Mutations in an antibody Fv modelled against translation initiation factor IF-1

The target, IF-1: MKGNRKRKRKDITRENTRQESLESTKDSAIRVPGIALESLPGNLFTVELTENGHKVVAYLAGKMMKHKIWVLPGDQVTVELSPYDLSRGRIIWRKPEK

The starting Fv: VH: QVQLQESGPGLVAPSQSLSITCTVSGFSLTSYGVNWVRQPPGKGLEWLGMIAYNGGTGYNSALKSRLSISKDNSKSQVFLKMNSLHTDDTARYYCARGRFWDFAYWGQGTTVTVSS VL: DIVLTQSPASLSASVGETVTITCRASGNIDNELAWYQQKQGKSPQLLVYYASNLEDGVPSRFSGSGSGTQYSLKINSLQPDDFGSYYCQHDDEYITFGGGTKLEIK

Co-folded model of the target and the binder:
């Protein structure tokens, strides 16, 4: 995703957030499922993408830290890929555990 | 070695168009996106636009009616075109490679002066 | 549209001092903020990404912090090589830079 989404609404904080899109490159955020493999320094994680097996490095999105949602190896996650680097992203969701 | 090198016209007349080429090496444009940033003399940084690895583009809303960004993956080149130039468009123009959502690698920039 | 406001716009300091530069966002940016150093006549260089992660090769006397709408870059024990301009940057729908802080030798 290019860092210039069309609009970001401060009052939308849940998973049903309004789309954030760029008019000429609108709503092109790529979000893919993965499994966290290991924790790295700087709140980074290696994540294996379940659809193609590729590994990316992702940081834990600030909203997850704000809500005290942390990630451990083995957790199922969703990664938003950077539009600037196919091997980088941020973890935006973790499957709840029982 | 990741490198980016801008090449532009130097001097351009008002109302004409600007074309700048960013030639990259050490990485593939099919895996990495490129951003354009400019800096007027003595002023701050202004983002112009980007092209993602998959060809998607984004533009600064204040400038998007005048901007076009494209690339040729096989030539490792990214192109910036800006129409209807004003003297306010005088600046140093940079291309930069993103990583997460930041710019880890920058070219050295090319100065463009818009003057009659 | 997020606006980043840096303060101070300029700052004079001596070698060995500690300085702090701030960047305030017009809305919550969830730590999606980077810091750059630009020395006179040179291209910007990434210092900090994701608010507090130091880029490889950047001296540990630099540190980023903050959350929500307020972020800071701290430079401990200033060295002669640290003088120049500093910019914060946020990436959402648009990439936005702060107006810059010029750090000059006193």
């Amino acid at each position: 995703m290019k860092g210039n989404r069309k609009r970001k609404r401060k009052d939308i904080t849940r998973e049903n957030t309004r789309q954030e899109s760029l008019e000429s490159t609108k709503d092109s955020a790529i979000r893919v499922p993965g499994i966290a493999l290991e924790s790295l320094p700087g709140n980074l994680f290696t994540v294996e993408l379940t659809e193609n097996g590729h590994k990316v490095v992702a940081y834990l999105a600030g909203k997850m830290m704000k809500h005290k949602i942390w990630v451990l190896p083995g957790d199922q996650v969703t990664v938003e890929l950077s539009p600037y680097d196919l091997s980088r992203g941020r973890i935006i969701w973790r499957k709840p555990e029982k | 070695q990741v490198q980016l090198q801008e090449s532009g016209p130097g001097l351009v007349a008002p109302s004409q168009s600007l074309s700048i080429t960013c030639t990259v090496s050490g990485f593939s444009l099919t895996s990495y996106g490129v951003n354009w940033v400019r800096q007027p003399p003595g002023k701050g940084l202004e983002w112009l636009g980007m092209i993602a690895y998959n060809g998607g583009t984004g533009y600064n809303s204040a400038l998007k009616s005048r901007l076009s960004i494209s690339k040729d993956n096989s030539k490792s080149q990214v192109f910036l075109k800006m129409n209807s130039l004003h003297t306010d468009d005088t600046a140093r123009y940079y291309c930069a490679r993103g990583r997460f959502w930041d710019f880890a690698y920058w070219g050295q920039g090319t100065t463009v002066t818009v003057s009659s | 549209d997020i606006v980043l406001t840096q303060s101070p716009a300029s700052l004079s300091a001596s070698v060995g001092e500690t300085v702090t530069i701030t960047c305030r966002a017009s809305g919550n940016i969830d730590n999606e903020l980077a810091w750059y150093q630009q020395k006179q006549g040179k291209s910007p260089q990434l210092l900090v990404y994701y608010a507090s992660n130091l880029e490889d090769g950047v001296p540990s006397r630099f540190s980023g912090s903050g959350s929500g709408t307020q972020y800071s870059l701290k430079i401990n024990s200033l060295q002669p090589d640290d003088f120049g301009s500093y910019y914060c940057q946020h990436d959402d729908e648009y990439i936005t830079f702060g107006g810059g802080t010029k750090l000059e030798i006193k």

Binder residues carry the prefix H: (heavy chain) or L: (light chain) and are numbered sequentially along each chain. Residues without a prefix belong to the target. The site centred on the loop from Ser82 to Ser87 and the neighbouring strands bearing Tyr59, Arg88 and Arg90, with a helix at Gly62 along one edge. All structures and binding outcomes here were predicted by computation, not measured. Each variant was compared with the reference, the best design up to that point, initially the starting Fv.

The variant with H:G98T and L:D91S showed far poorer predicted binding. H:Gly98 in CDR-H3 had grazed Tyr84 and Asp85, while L:Asp91 in CDR-L3 had hydrogen-bonded to Tyr84. No reliable pose emerged. Crowding by threonine or loss of the aspartate's bond could have been responsible.

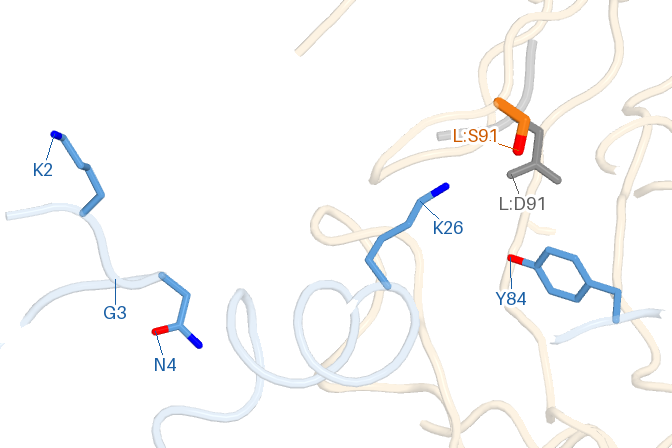
L:D91S near Tyr84 and Lys26, with the old side chain gray, the new one orange and target residues blue, as in all close-ups. Only one of the repeated predictions is pictured each time, with dashes for its possible hydrogen bonds; the text goes by what most predictions agree on, which may be fewer bonds.

After H:F100M and L:D92H, the modelled interface was plausibly much less stable. H:Phe100 had rested against Val57, Tyr59 and Arg88, whereas L:Asp92 had no lasting contact. The variant could not be placed confidently. Losing the flat ring was the likelier cause, though the mutations were not separated.

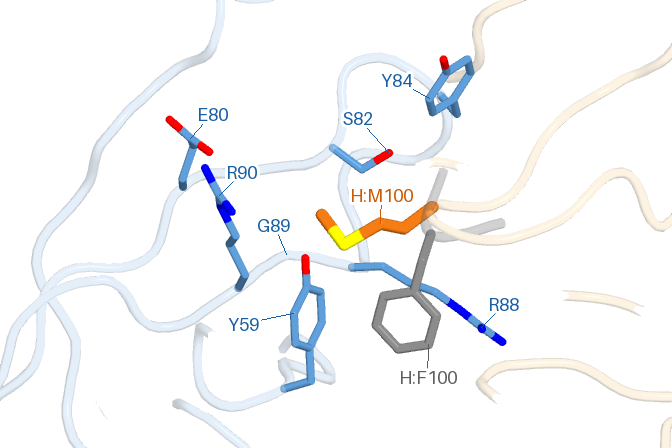
H:F100M with Tyr59, Ser82 and Arg88.

With H:R99K and L:Y94F, predicted engagement of the target persisted essentially unchanged. Lysine, like arginine, lay against Arg88 despite their shared charge, but the backbone hydrogen bond to Ser82 disappeared. L:Phe94 lost the tyrosine's faint touch on Leu22. Elsewhere, H:Trp101 and L:Ile95 gained packing on Tyr84 and L:Glu32 lost it on Tyr59, changes that may have balanced out.

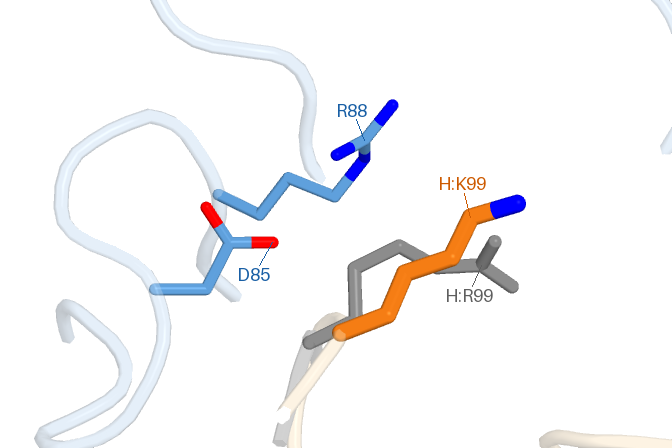
H:R99K beside Asp85 and Arg88.

On the prediction, H:G98S alone would make binding much weaker. Serine pressed against Tyr84, which glycine had only brushed, and H:Tyr53 lost its backbone hydrogen bond with Pro83. As with threonine earlier, the inference was that a side chain here crowded the target loop or disturbed a conformation that glycine allowed.

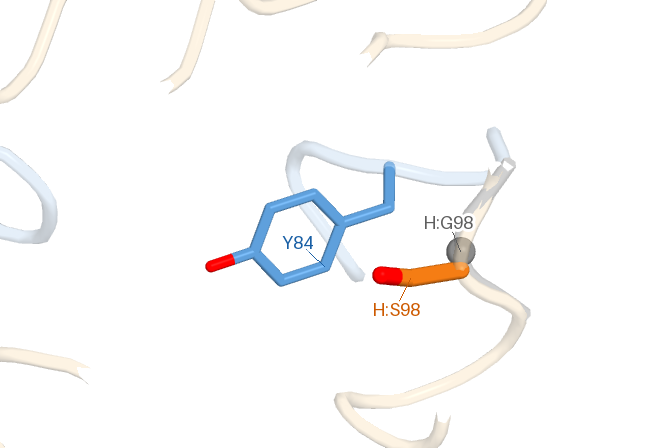
H:G98S beside Tyr84.

The variant combining H:R99Y and L:I95Y showed far poorer predicted binding. H:Arg99 had lain along Arg88, and L:Ile95 had just reached Tyr84. No credible pose was found. Either bulky ring might have fitted badly beside the target loop.

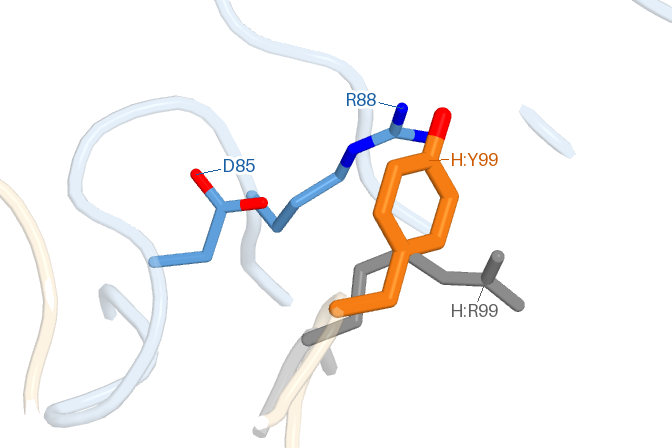
H:R99Y overlaid on the reference pose, with Asp85 and Arg88.

The interface after H:G33N was predicted to be much less stable, with no dependable pose. H:Gly33 in CDR-H1 had formed a backbone-to-backbone hydrogen bond with Tyr84. Such a bond requires close approach of the main chains, which an asparagine side chain probably obstructed.

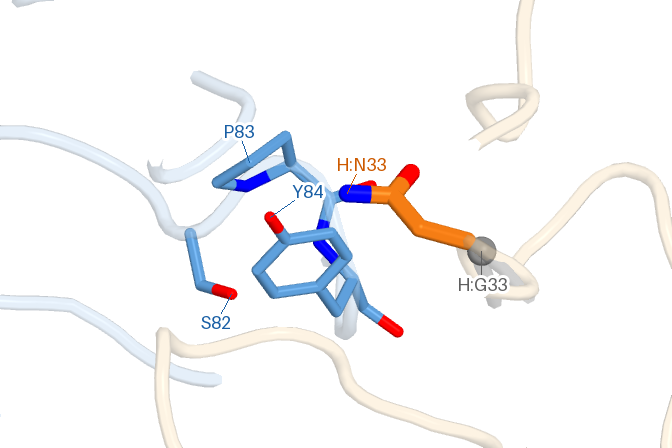
H:G33N overlaid on the reference pose, with Ser82, Pro83 and Tyr84.

Modelled engagement by the variant with H:W101F and L:I95S stayed about level. Phenylalanine kept the tryptophan's packing on Tyr59, Ser82, Pro83 and Arg90 but no longer reached Glu80, Leu81 or Gly89. L:Ser95 grazed Lys26 instead of Tyr84. Meanwhile H:Asn35 hydrogen-bonded to Tyr84, and H:Trp47 and H:Met50 met Lys26, perhaps compensating for the smaller ring.

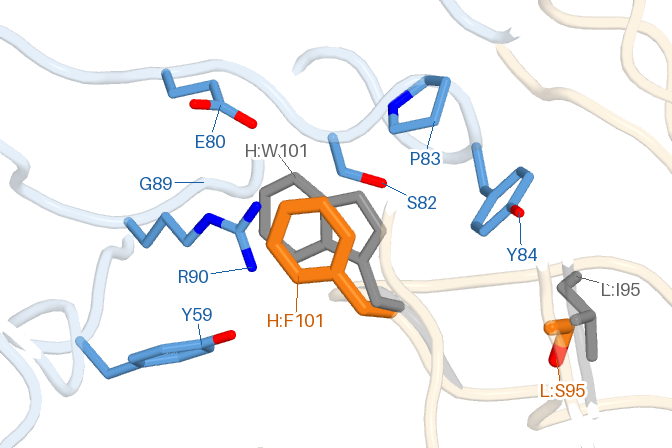
H:W101F and L:I95S, with Tyr59, Pro83, Tyr84 and Arg90.

H:F100N was expected to weaken binding greatly, and it yielded no trustworthy pose. A small polar amide could hardly replace a ring covering Val57, Tyr59 and the stem of Arg88. Together with the methionine variant, this suggested that these strands favoured a broad aromatic partner.

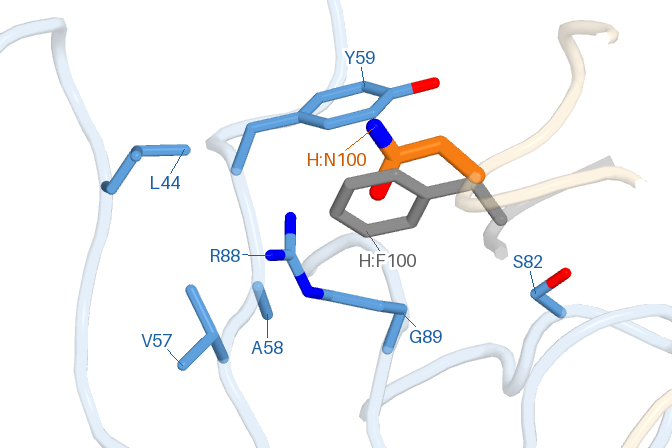
H:F100N facing Val57, Tyr59 and Arg88.

The L:E32L variant showed far poorer predicted binding. L:Glu32 in CDR-L1 had formed a salt bridge with Arg90 and both touched and hydrogen-bonded to Tyr59. Leucine could supply neither polar interaction, which probably explained why no convincing pose remained.

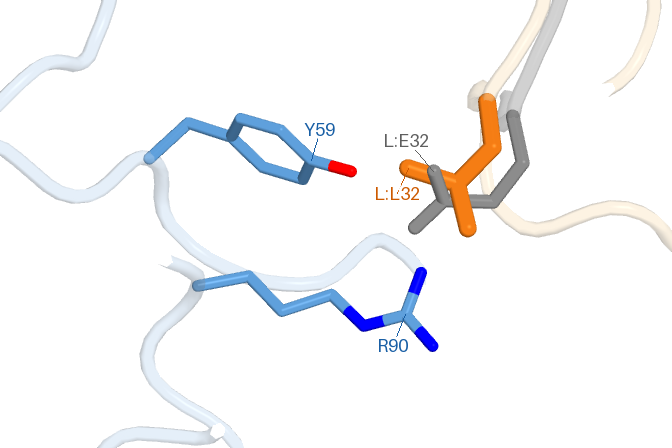
L:E32L overlaid on the reference pose, with Tyr59 and Arg90.

After L:N53V and L:Y94Q, the computed interface was plausibly less stable. L:Asn53 in CDR-L2 had hydrogen-bonded to the backbone of Gly42, which valine, lacking a polar group, merely skimmed. L:Gln94 made no consistent contact. The lost bond was a reasonable suspect, but the pose also shifted and neither mutation was tested alone.

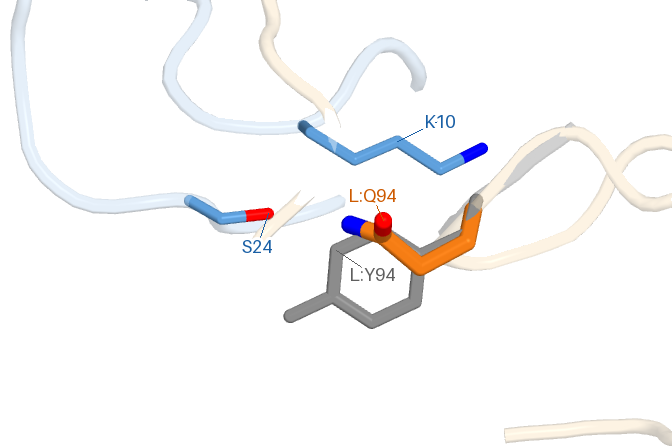
L:Y94Q near Lys10 and Ser24, with the reference binder overlaid on the variant's pose.

With H:Y59F, predicted engagement remained much as before. The binder's tyrosine in CDR-H2 had only brushed Ser24, and phenylalanine held no regular contact. Although the pose shifted, this peripheral hydroxyl appeared dispensable.

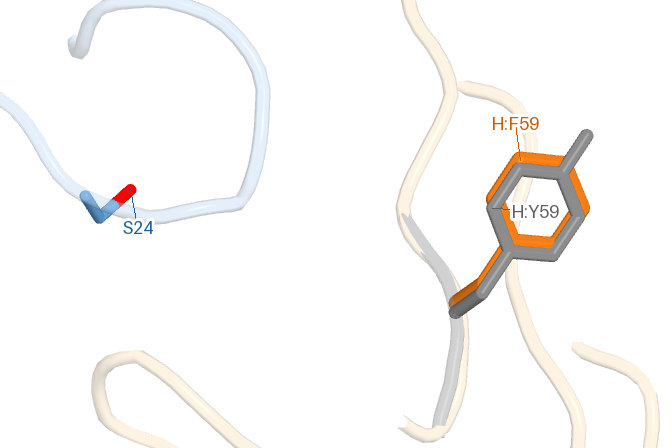
H:Y59F near Ser24.

On the prediction, H:R99S would make binding much weaker. Serine was too short to reproduce the arginine's packing on Arg88, and no reliable pose was obtained, even though a like charge had been removed. Since lysine had been tolerated and the tyrosine variant had fared badly, the position seemed to prefer a long, flexible, basic side chain.

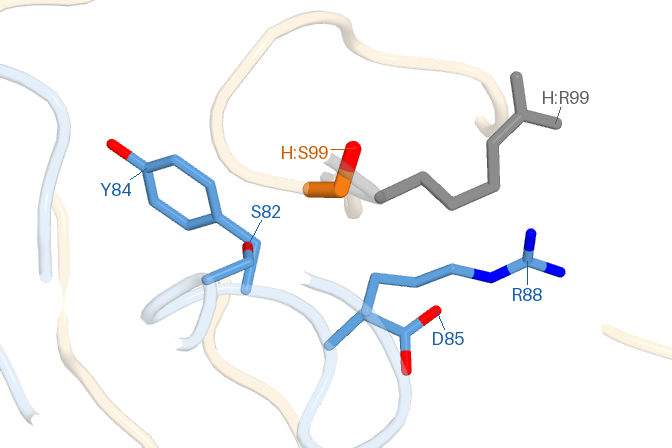
H:R99S overlaid on the reference pose, with Ser82, Asp85 and Arg88.

The variant with H:A52S and L:N28E showed better predicted binding. H:Ser52 sat against Pro83 as alanine had. In CDR-L1, L:Glu28 formed a salt bridge with Lys66 on the helix, which asparagine had scarcely reached. That charge pair was the likelier source of the gain, though it was not isolated. H:Tyr53 lost its backbone bond with Pro83, so that loss alone probably did not explain H:G98S. Both mutations entered the reference.

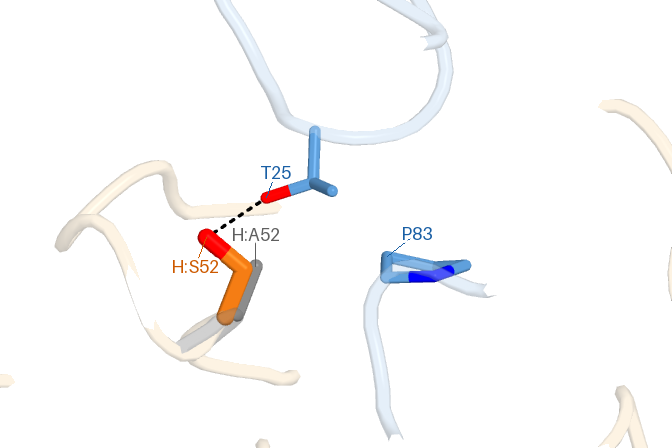
H:A52S near Thr25 and Pro83, with the previous binder overlaid on the variant's pose.

Adding H:M50Y gave a modelled interface that was plausibly more stable. Methionine in CDR-H2 had contacted Pro83 and Tyr84, while tyrosine contacted Tyr84 and Lys26. A rigid ring may have supported Tyr84 better while offering a face to the lysine's stem. This variant became the reference.

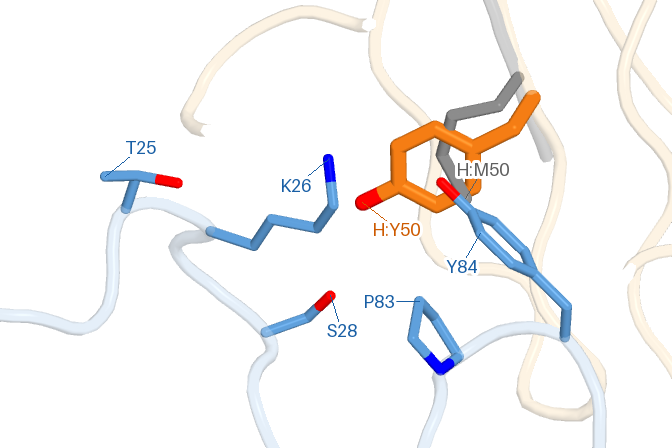
H:M50Y with Lys26, Pro83 and Tyr84.

Predicted engagement by the variant with H:W101Q and L:Y50V was roughly unchanged. Glutamine traded the tryptophan's broad packing, including that on Glu80 through Pro83, for a hydrogen bond to Tyr59. L:Val50 still touched Tyr59 but lost the tyrosine's bond to the Leu60 backbone. The contacts did not explain why these losses cost so little, and the reference was retained.

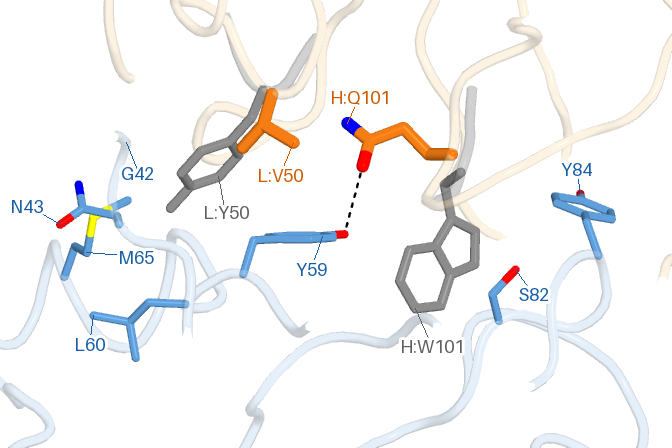
H:W101Q and L:Y50V, with Tyr59, Leu60 and Ser82.

H:R99K with H:D102N was predicted to make binding stronger. Lysine again stayed against Arg88 and gave up the backbone bond to Ser82. Neither residue at H:102 held a steady target contact. However, H:Phe100 gained a backbone hydrogen bond to Asp85 and H:Trp101 reached Tyr84, while H:Arg97 came near the like charge of Arg88. Asparagine may have helped reshape CDR-H3, but its effect was not isolated. Both mutations were kept.

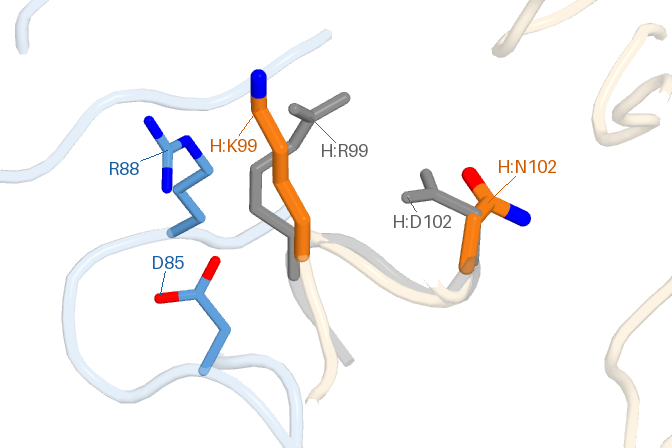
H:R99K and H:D102N, with Asp85 and Arg88.

That variant was the best overall, carrying H:M50Y, H:A52S, H:R99K, H:D102N and L:N28E. Its interface was confidently modelled, and its predicted binding far exceeded that of the starting Fv.

Its sequence: VH: QVQLQESGPGLVAPSQSLSITCTVSGFSLTSYGVNWVRQPPGKGLEWLGYISYNGGTGYNSALKSRLSISKDNSKSQVFLKMNSLHTDDTARYYCARGKFWNFAYWGQGTTVTVSS VL: DIVLTQSPASLSASVGETVTITCRASGEIDNELAWYQQKQGKSPQLLVYYASNLEDGVPSRFSGSGSGTQYSLKINSLQPDDFGSYYCQHDDEYITFGGGTKLEIK

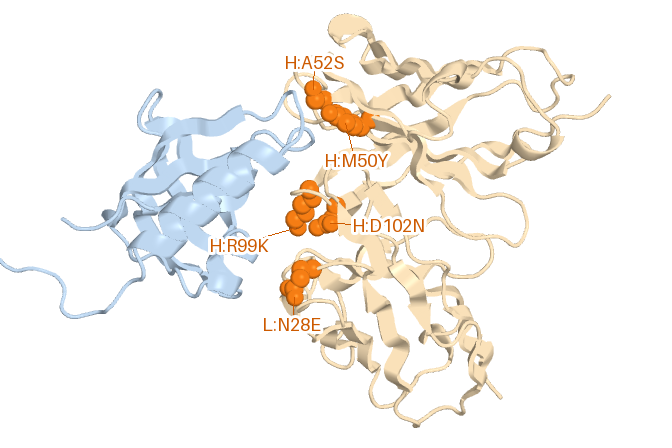
The final complex, with the target pale blue, the binder pale orange and side chains that differ from the start as orange spheres.

The predictions favoured a binder that closely enclosed the target loop around Tyr84, with glycine at H:33 and H:98 leaving room and tyrosine at H:50 packing against it. H:Tyr53 covered the same loop but was never varied. On the strands, they favoured an aromatic ring at H:100 over Val57, Tyr59 and Arg88, a long basic side chain at H:99, and glutamate at L:32 for Tyr59 and Arg90. With less certainty, since these came from paired mutations, they favoured an acid at L:28 for Lys66, a hydrogen-bonding residue at L:53 for Gly42, and asparagine at H:102. H:101 accepted smaller residues in the combinations tried, despite its extensive contacts. The changes to avoid were adding side chains at the two glycines, removing the ring at H:100, shortening H:99 to serine and making L:32 hydrophobic.